Mutations in a minibinder against a phage gp6-like head-tail connector protein

Target sequence: MELYVTLEEVKKSIPGYVDYGKDDDRLTRLIKAAQSNLEKRLQRPLSDDGCLSDEGKLDEALRTAIIVKVATLYDTTSEISYARPYNTGIVEDLITPFIKFRGGSEV

Starting binder sequence: SLYNMAKVKIRKVGKNVLITVEYPKSLTEIQAKMIGVKAAIEFVKKNKNYENLIIPLYFEDEGISSLYLYPKGMDLEKVYEKLEKKDQ

Co-folded model of the target and the binder:
Amino acid sequence: MELYVTLEEVKKSIPGYVDYGKDDDRLTRLIKAAQSNLEKRLQRPLSDDGCLSDEGKLDEALRTAIIVKVATLYDTTSEISYARPYNTGIVEDLITPFIKFRGGSEV
Amino acid sequence: SLYNMAKVKIRKVGKNVLITVEYPKSLTEIQAKMIGVKAAIEFVKKNKNYENLIIPLYFEDEGISSLYLYPKGMDLEKVYEKLEKKDQ
């Protein structure tokens, strides 16, 4: 599975993260899980042309969605300002324009 | 001004507003964040139909160096003022 974000990008995006060198395997697994979850929601692989920018890189909104999803999955405590419905809404709103639909006449 | 030294893009993605700041090594991360927050302040003066502002900072071509989330109603002017003090 190709990864569209780096460990450094993820670590820098987690509030208050301190890198003791113990999370790399866990964070890598979370990136893979986040990407797989988003592909199921999108009904297409992240490699599809509809997910890519004009430069052939993953759209910045989708990259941001991966990072937010990983940060949410990493944080297991509710006293940090991650309201579960709020964080779910942010990711869903970022990916919605990229969801593959059967046609434009319904929903 | 700082805006001329960085590339700022604003996109509405669903109910989120994505404010991307690409900044060169001649700017600090604090200065890049100030640019993004100022763009957010100007955006919210004209636009009420959103739920969150998302400000990813991109250092050169190296990808996201920081990411900031501000829900609607955040006192962005106070955020900017605190950044100005740190930039001294």

The site on the connector protein is mostly helical. It offers a hydrophobic surface made of A61, I67, V68, I90, L94, P97 and F98, along with the acidic residues E9, D59, E60 and D93 and the basic residues K12 and R63. The binder is an 88-residue miniprotein, and its starting sequence cannot be placed on the target with any certainty.

Every structure and binding effect described here is a computational prediction, not a measurement. Each variant is made from, and compared with, the current lead, meaning the best design up to that point.

1. L18V shortens a hydrophobic side chain on the binder's second strand. With the starting complex so uncertain, L18 has no known partners. The variant's predicted grip on the target is looser than before, and the mutation is dropped. Its placement is also unreliable, so no particular contact can be blamed.

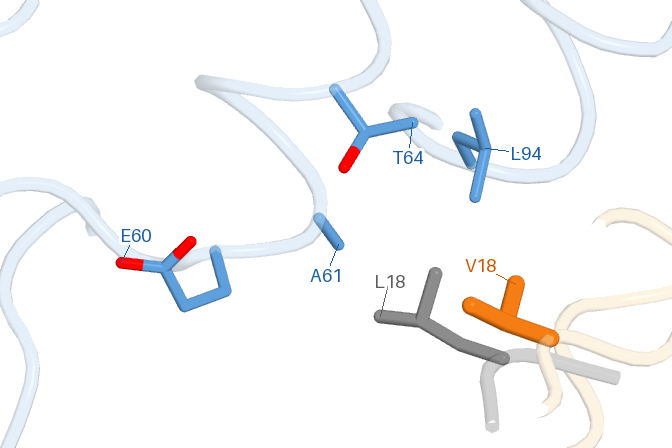
L18V near target E60, A61, T64 and L94, with the old side chain in gray, the new one in orange and target residues in blue. Only one of the repeated predictions is pictured each time, with dashes for its possible hydrogen bonds; only those that persist from model to model count as bonds in the text.

2. R11N replaces a long, positive side chain on the binder's first strand with a short, neutral amide. R11 has no dependable contacts at this stage. Computationally, the binder carrying R11N binds less favorably than the current lead and is set aside. Losing a positive charge could matter against a site with several acidic residues, but the complex is too poorly defined to show it.

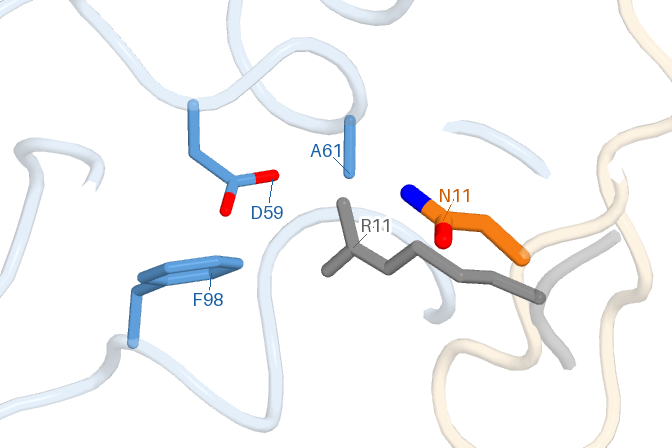
R11N with target D59, A61 and F98.

3. N16R puts a long, positive side chain on the second strand, where the partners of N16 are likewise unknown. With N16R in place, the binder is predicted to hold the target more loosely, so N16 stays. The complex remains unresolved and offers no explanation.

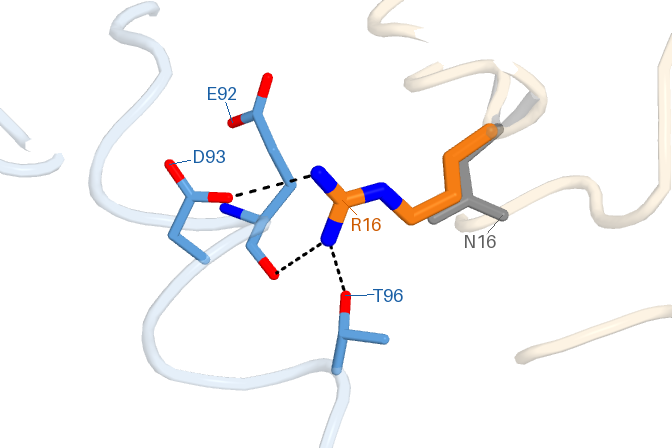
N16R with target E92, D93 and T96, the old binder overlaid on the new pose.

4. Y58H swaps a tyrosine of uncertain role on the third strand for a smaller, more polar ring. Toward the target, the variant is predicted to be neither stronger nor weaker, and it is not kept. Since neither design settles on the target, the tie says little about what this position needs.

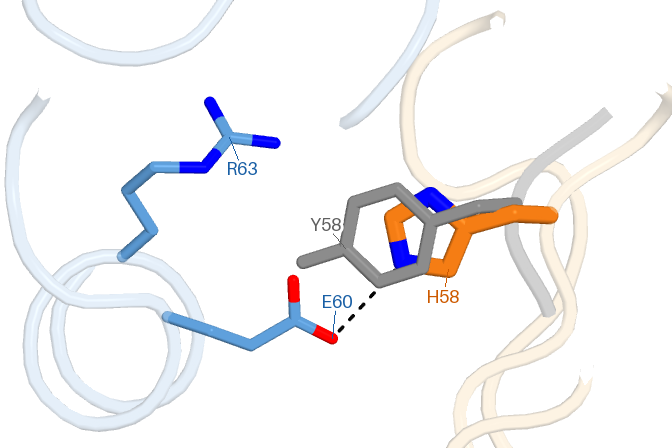
Y58H with target E60 and R63.

5. N16M trades the second-strand amide, still without assigned contacts, for a flexible hydrophobic side chain. The modelled grip is about the same as before, and the current lead is unchanged. Methionine seems tolerated in this background, though the binder's position is still in doubt.

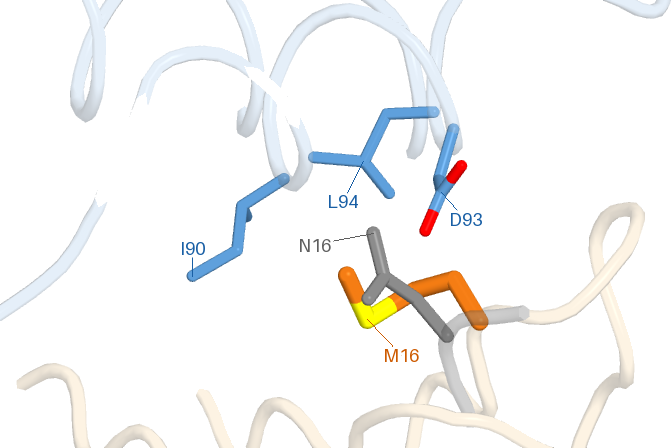
N16M with target I90, D93 and L94.

6. N16F places an aromatic ring at that same poorly defined position. Computationally, this binder compares unfavorably with the current lead and is dropped. A rigid ring may be harder to accommodate than methionine, but there is no trustworthy interface to check that against.

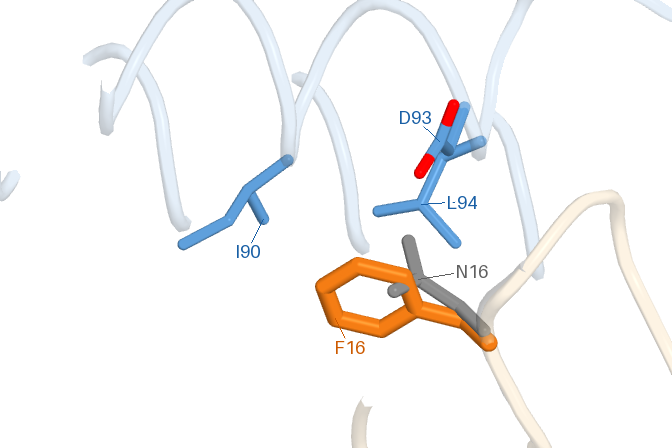
N16F with target I90, D93 and L94.

7. I64M changes a branched hydrophobic residue in the loop before the binder's fourth strand to a longer, unbranched one. I64 has no established contacts. With I64M in place, the binder is predicted to bind more tightly, and it becomes the current lead. The complex now takes a well-defined shape: M64 rests against target E9 and I67, and its backbone hydrogen-bonds to E9. Methionine probably reaches I67 and the aliphatic stem of E9 in a way that isoleucine cannot, helping to seat the loop.

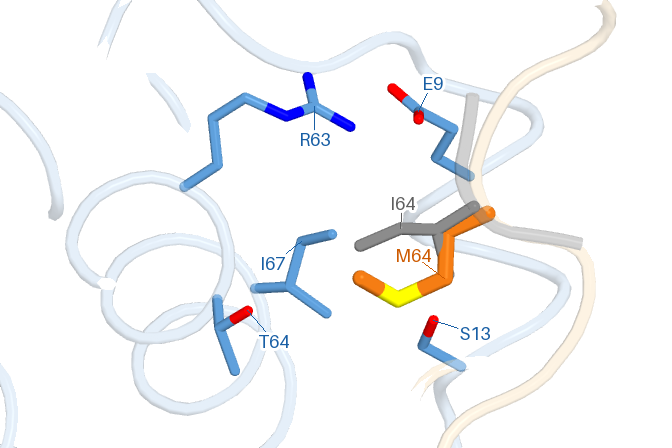
I64M with target E9, S13, R63, T64 and I67.

8. L69I moves the branch point of a side chain on the binder's fourth strand, where L69 lies against target Y86. Built on the I64M design, this variant is the stronger predicted binder and takes over as the current lead. I69 lies against target I90 instead, and binder L18 picks up a contact with target A61. Leucine and isoleucine are the same size, so the gain likely comes from shape, with the sheet settling better onto the hydrophobic surface.

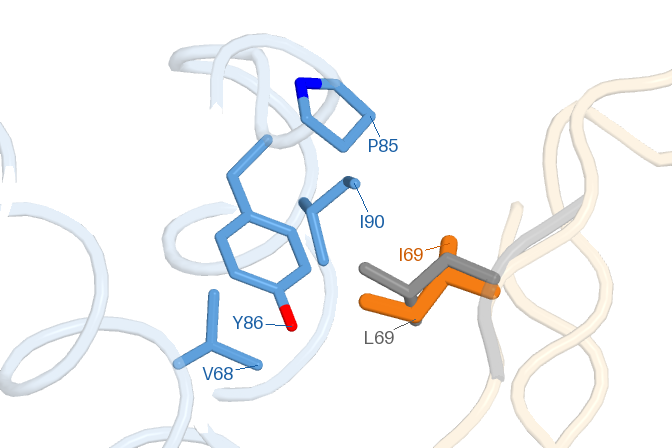
L69I with target V68, P85, Y86 and I90.

9. R11S puts a small hydroxyl side chain on the first strand, where R11 now forms a salt bridge with target D59. The predicted grip is far looser than before, and R11 stays. The variant no longer has a reliable position on the target. Serine has neither the charge nor the reach to pair with D59, which suggests that this salt bridge helps anchor the binder.

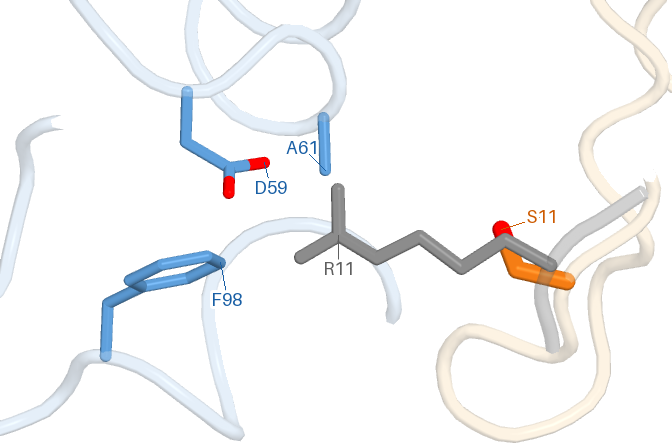
R11S with target D59, A61 and F98.

10. N16F is tried again, this time in a lead where N16 hydrogen-bonds to the backbone of target I90. Computationally, the variant binds far less favorably and is rejected. The defined binding mode is lost. A phenyl ring cannot make that hydrogen bond and may also be too bulky here. The earlier tie with methionine came before the binder had a defined position, so it does not show that the amide is dispensable.

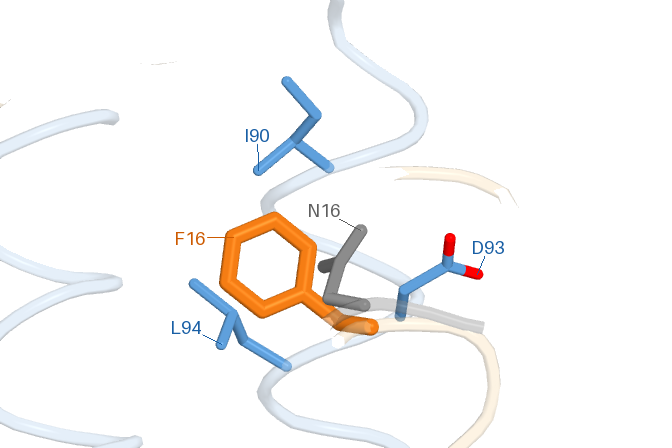
N16F in the later background, with target I90, D93 and L94.

11. L18R introduces a positive charge on the second strand, where L18 sits against target E60 and A61. With this mutation, the binder is expected to hold the target far more loosely, so L18 is retained. No dependable complex emerges. Although target D59 and E60 are nearby, arginine probably fits poorly in the close, nonpolar space over A61. Together with the loss from valine, this points to a need for leucine's size as well as its hydrophobicity.

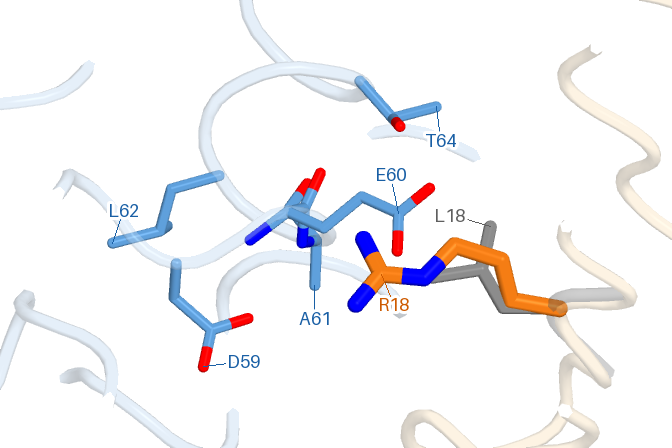
L18R with target D59, E60, A61, L62 and T64, the variant overlaid on the earlier design's pose.

12. M64N puts a short amide in the binder's loop, where M64 touches target E9 and I67 and makes a backbone hydrogen bond to E9. The variant is predicted to be much the weaker binder and is not carried forward. Its placement becomes uncertain. Asparagine has the same backbone, so the likely loss is the side chain's nonpolar contact, which may be what positions the loop for the hydrogen bond.

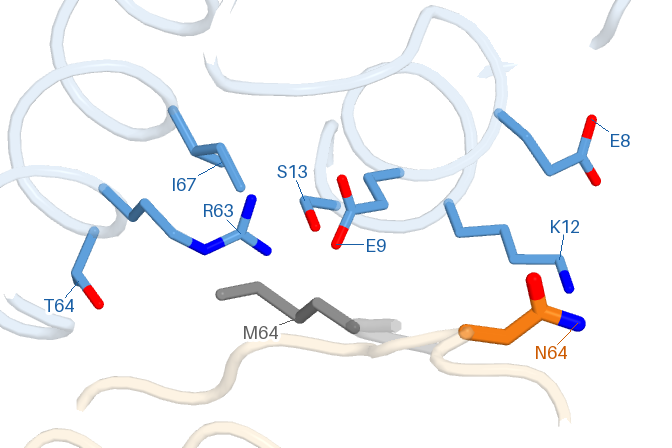
M64N with target E8, E9, K12, S13, R63, T64 and I67, the variant overlaid on the earlier design's pose.

13. I54K puts a charged side chain on the third strand, where I54 leans on target L94. The computed grip is far looser than before, and the mutation is discarded. The binder again has no clear position on the target. Lysine would presumably bring its charge onto the hydrophobic surface around L94, giving up water without finding a partner.

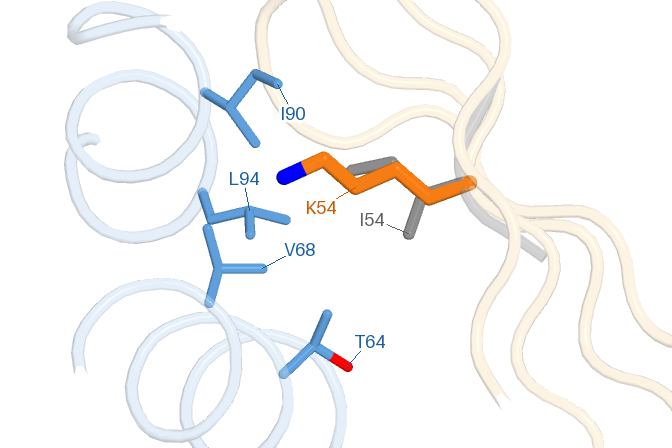
I54K with target T64, V68, I90 and L94, the variant overlaid on the earlier design's pose.

14. R11K keeps the positive charge on the first-strand residue that pairs with target D59. Computationally, this binder compares very unfavorably with the current lead, so arginine stays. K11 still forms the salt bridge, and binder Y58 gains a hydrogen bond to target R63, so the contacts do not explain the drop. Arginine's longer reach and flat guanidinium group may matter, as neither lysine nor the neutral replacements match it.

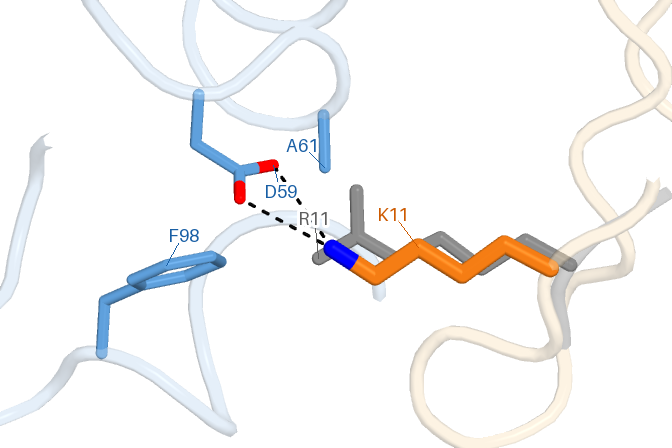
R11K with target D59, A61 and F98.

15. M64Q offers a polar side chain of about methionine's length at the loop position that meets target E9 and I67. With M64Q in place, the binder is predicted to bind far more loosely, and M64 is kept. As with asparagine, the complex cannot be reliably modelled. Length alone appears insufficient, probably because an amide is a poor neighbour for target I67.

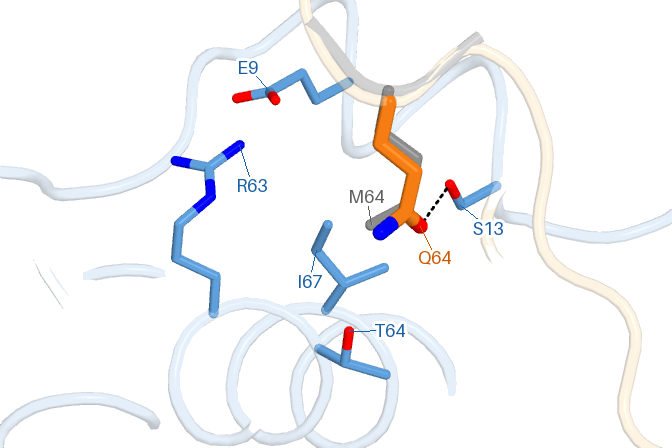
M64Q with target E9, S13, R63, T64 and I67.

16. V13F enlarges a hydrophobic residue on the first strand, where V13 touches target A61, L94 and P97. The variant is by far the stronger predicted binder and becomes the current lead. F13 keeps those contacts and extends to target D93. The ring probably fills hydrophobic space that valine leaves open.

The surrounding interface shifts as well. Binder K9 gains a salt bridge with target E60, and binder E51 no longer sits close to the like charge of target D93. Binder N16 exchanges its hydrogen bond to the target I90 backbone for one to D93 and now rests against I90, while binder I54 loses contact with target L94. Some of the gain may come from these adjustments.

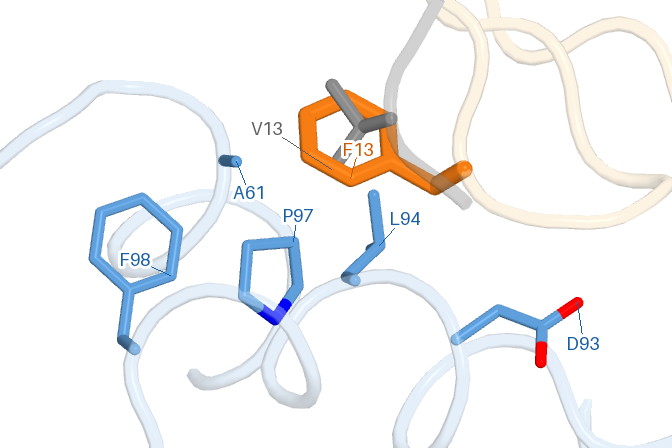
V13F with target A61, D93, L94, P97 and F98.

17. S65Y puts a large aromatic side chain at the start of the fourth strand, where S65 only grazes target K12. The predicted grip is far looser than before, and S65 stays. Y65 lies against target E9 and I67 and hydrogen-bonds to target T64, which looks favorable in isolation. However, binder M64 already uses the E9 and I67 surface, so the ring may crowd its neighbour or strain the loop.

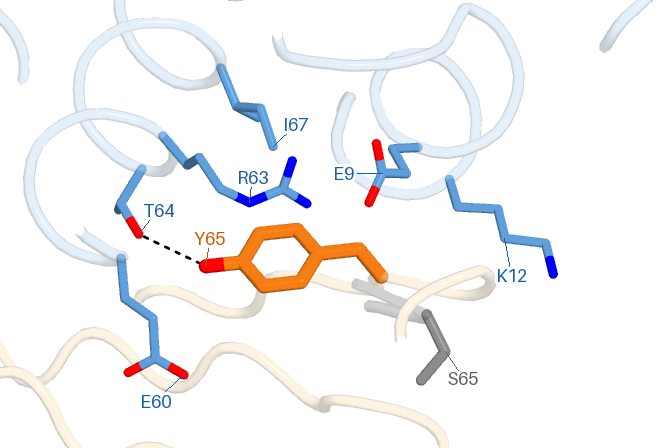
S65Y with target E9, K12, E60, R63, T64 and I67.

18. M64F substitutes an aromatic ring for the loop methionine, which contacts target E9 and I67 and hydrogen-bonds to E9 through its backbone. Computationally, the variant binds far less favorably than the current lead and is not adopted. F64 preserves all those interactions, binder Y58 comes to rest on target E60, and binder E22 no longer sits close to E60's like charge. The contacts therefore do not account for the loss. Since isoleucine, both amides and phenylalanine all fall short, the position seems to need a side chain that is both nonpolar and flexible.

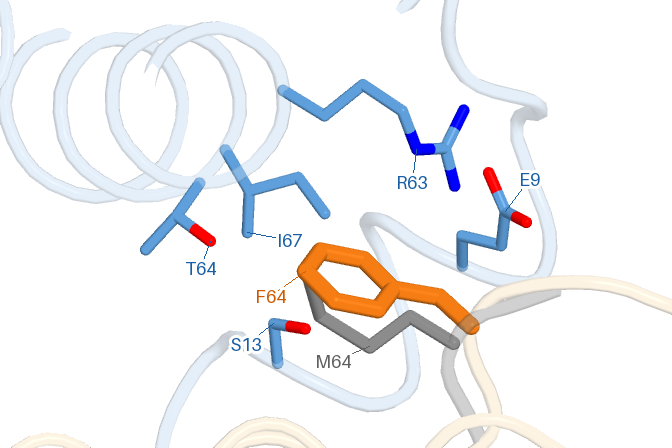
M64F with target E9, S13, R63, T64 and I67.

The best design overall is the lead from variant 16, carrying I64M, L69I and V13F. It is predicted to bind far better than the starting sequence, through an interface that is modelled with confidence.

Final binder sequence: SLYNMAKVKIRKFGKNVLITVEYPKSLTEIQAKMIGVKAAIEFVKKNKNYENLIIPLYFEDEGMSSLYIYPKGMDLEKVYEKLEKKDQ

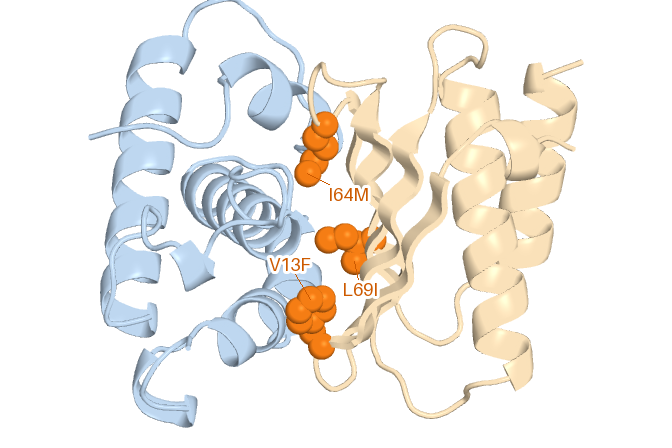
The whole final complex, with the target in pale blue, the binder in pale orange and the side chains that differ from the start as orange spheres.

The predictions favor a binder that lays hydrophobic strand residues across target A61, I90, L94 and P97. That means phenylalanine at binder position 13, leucine at 18 against A61, and isoleucine at 54 and 69, both against I90 in the final model. In the loop, they favor methionine at 64, against target E9 and I67.

Among the polar positions, the predictions favor arginine at binder position 11 for target D59, and asparagine at 16, which hydrogen-bonds to target D93. The final model also has binder K9 and T20 engaging target E60, Y58 hydrogen-bonding to target R63, N52 against target I90 and L67 against target S13, though none of these contacts is tested in that design. Binder E22 remains near target E60, a possible repulsion that no variant addresses directly.

The predictions argue against positive charges at binder positions 18 and 54, amides at 64, and aromatic rings at 16, 64 and 65. They also caution against judging a mutation by its contacts alone: R11K and M64F keep their interactions and S65Y makes new ones, yet each is predicted to bind far more weakly.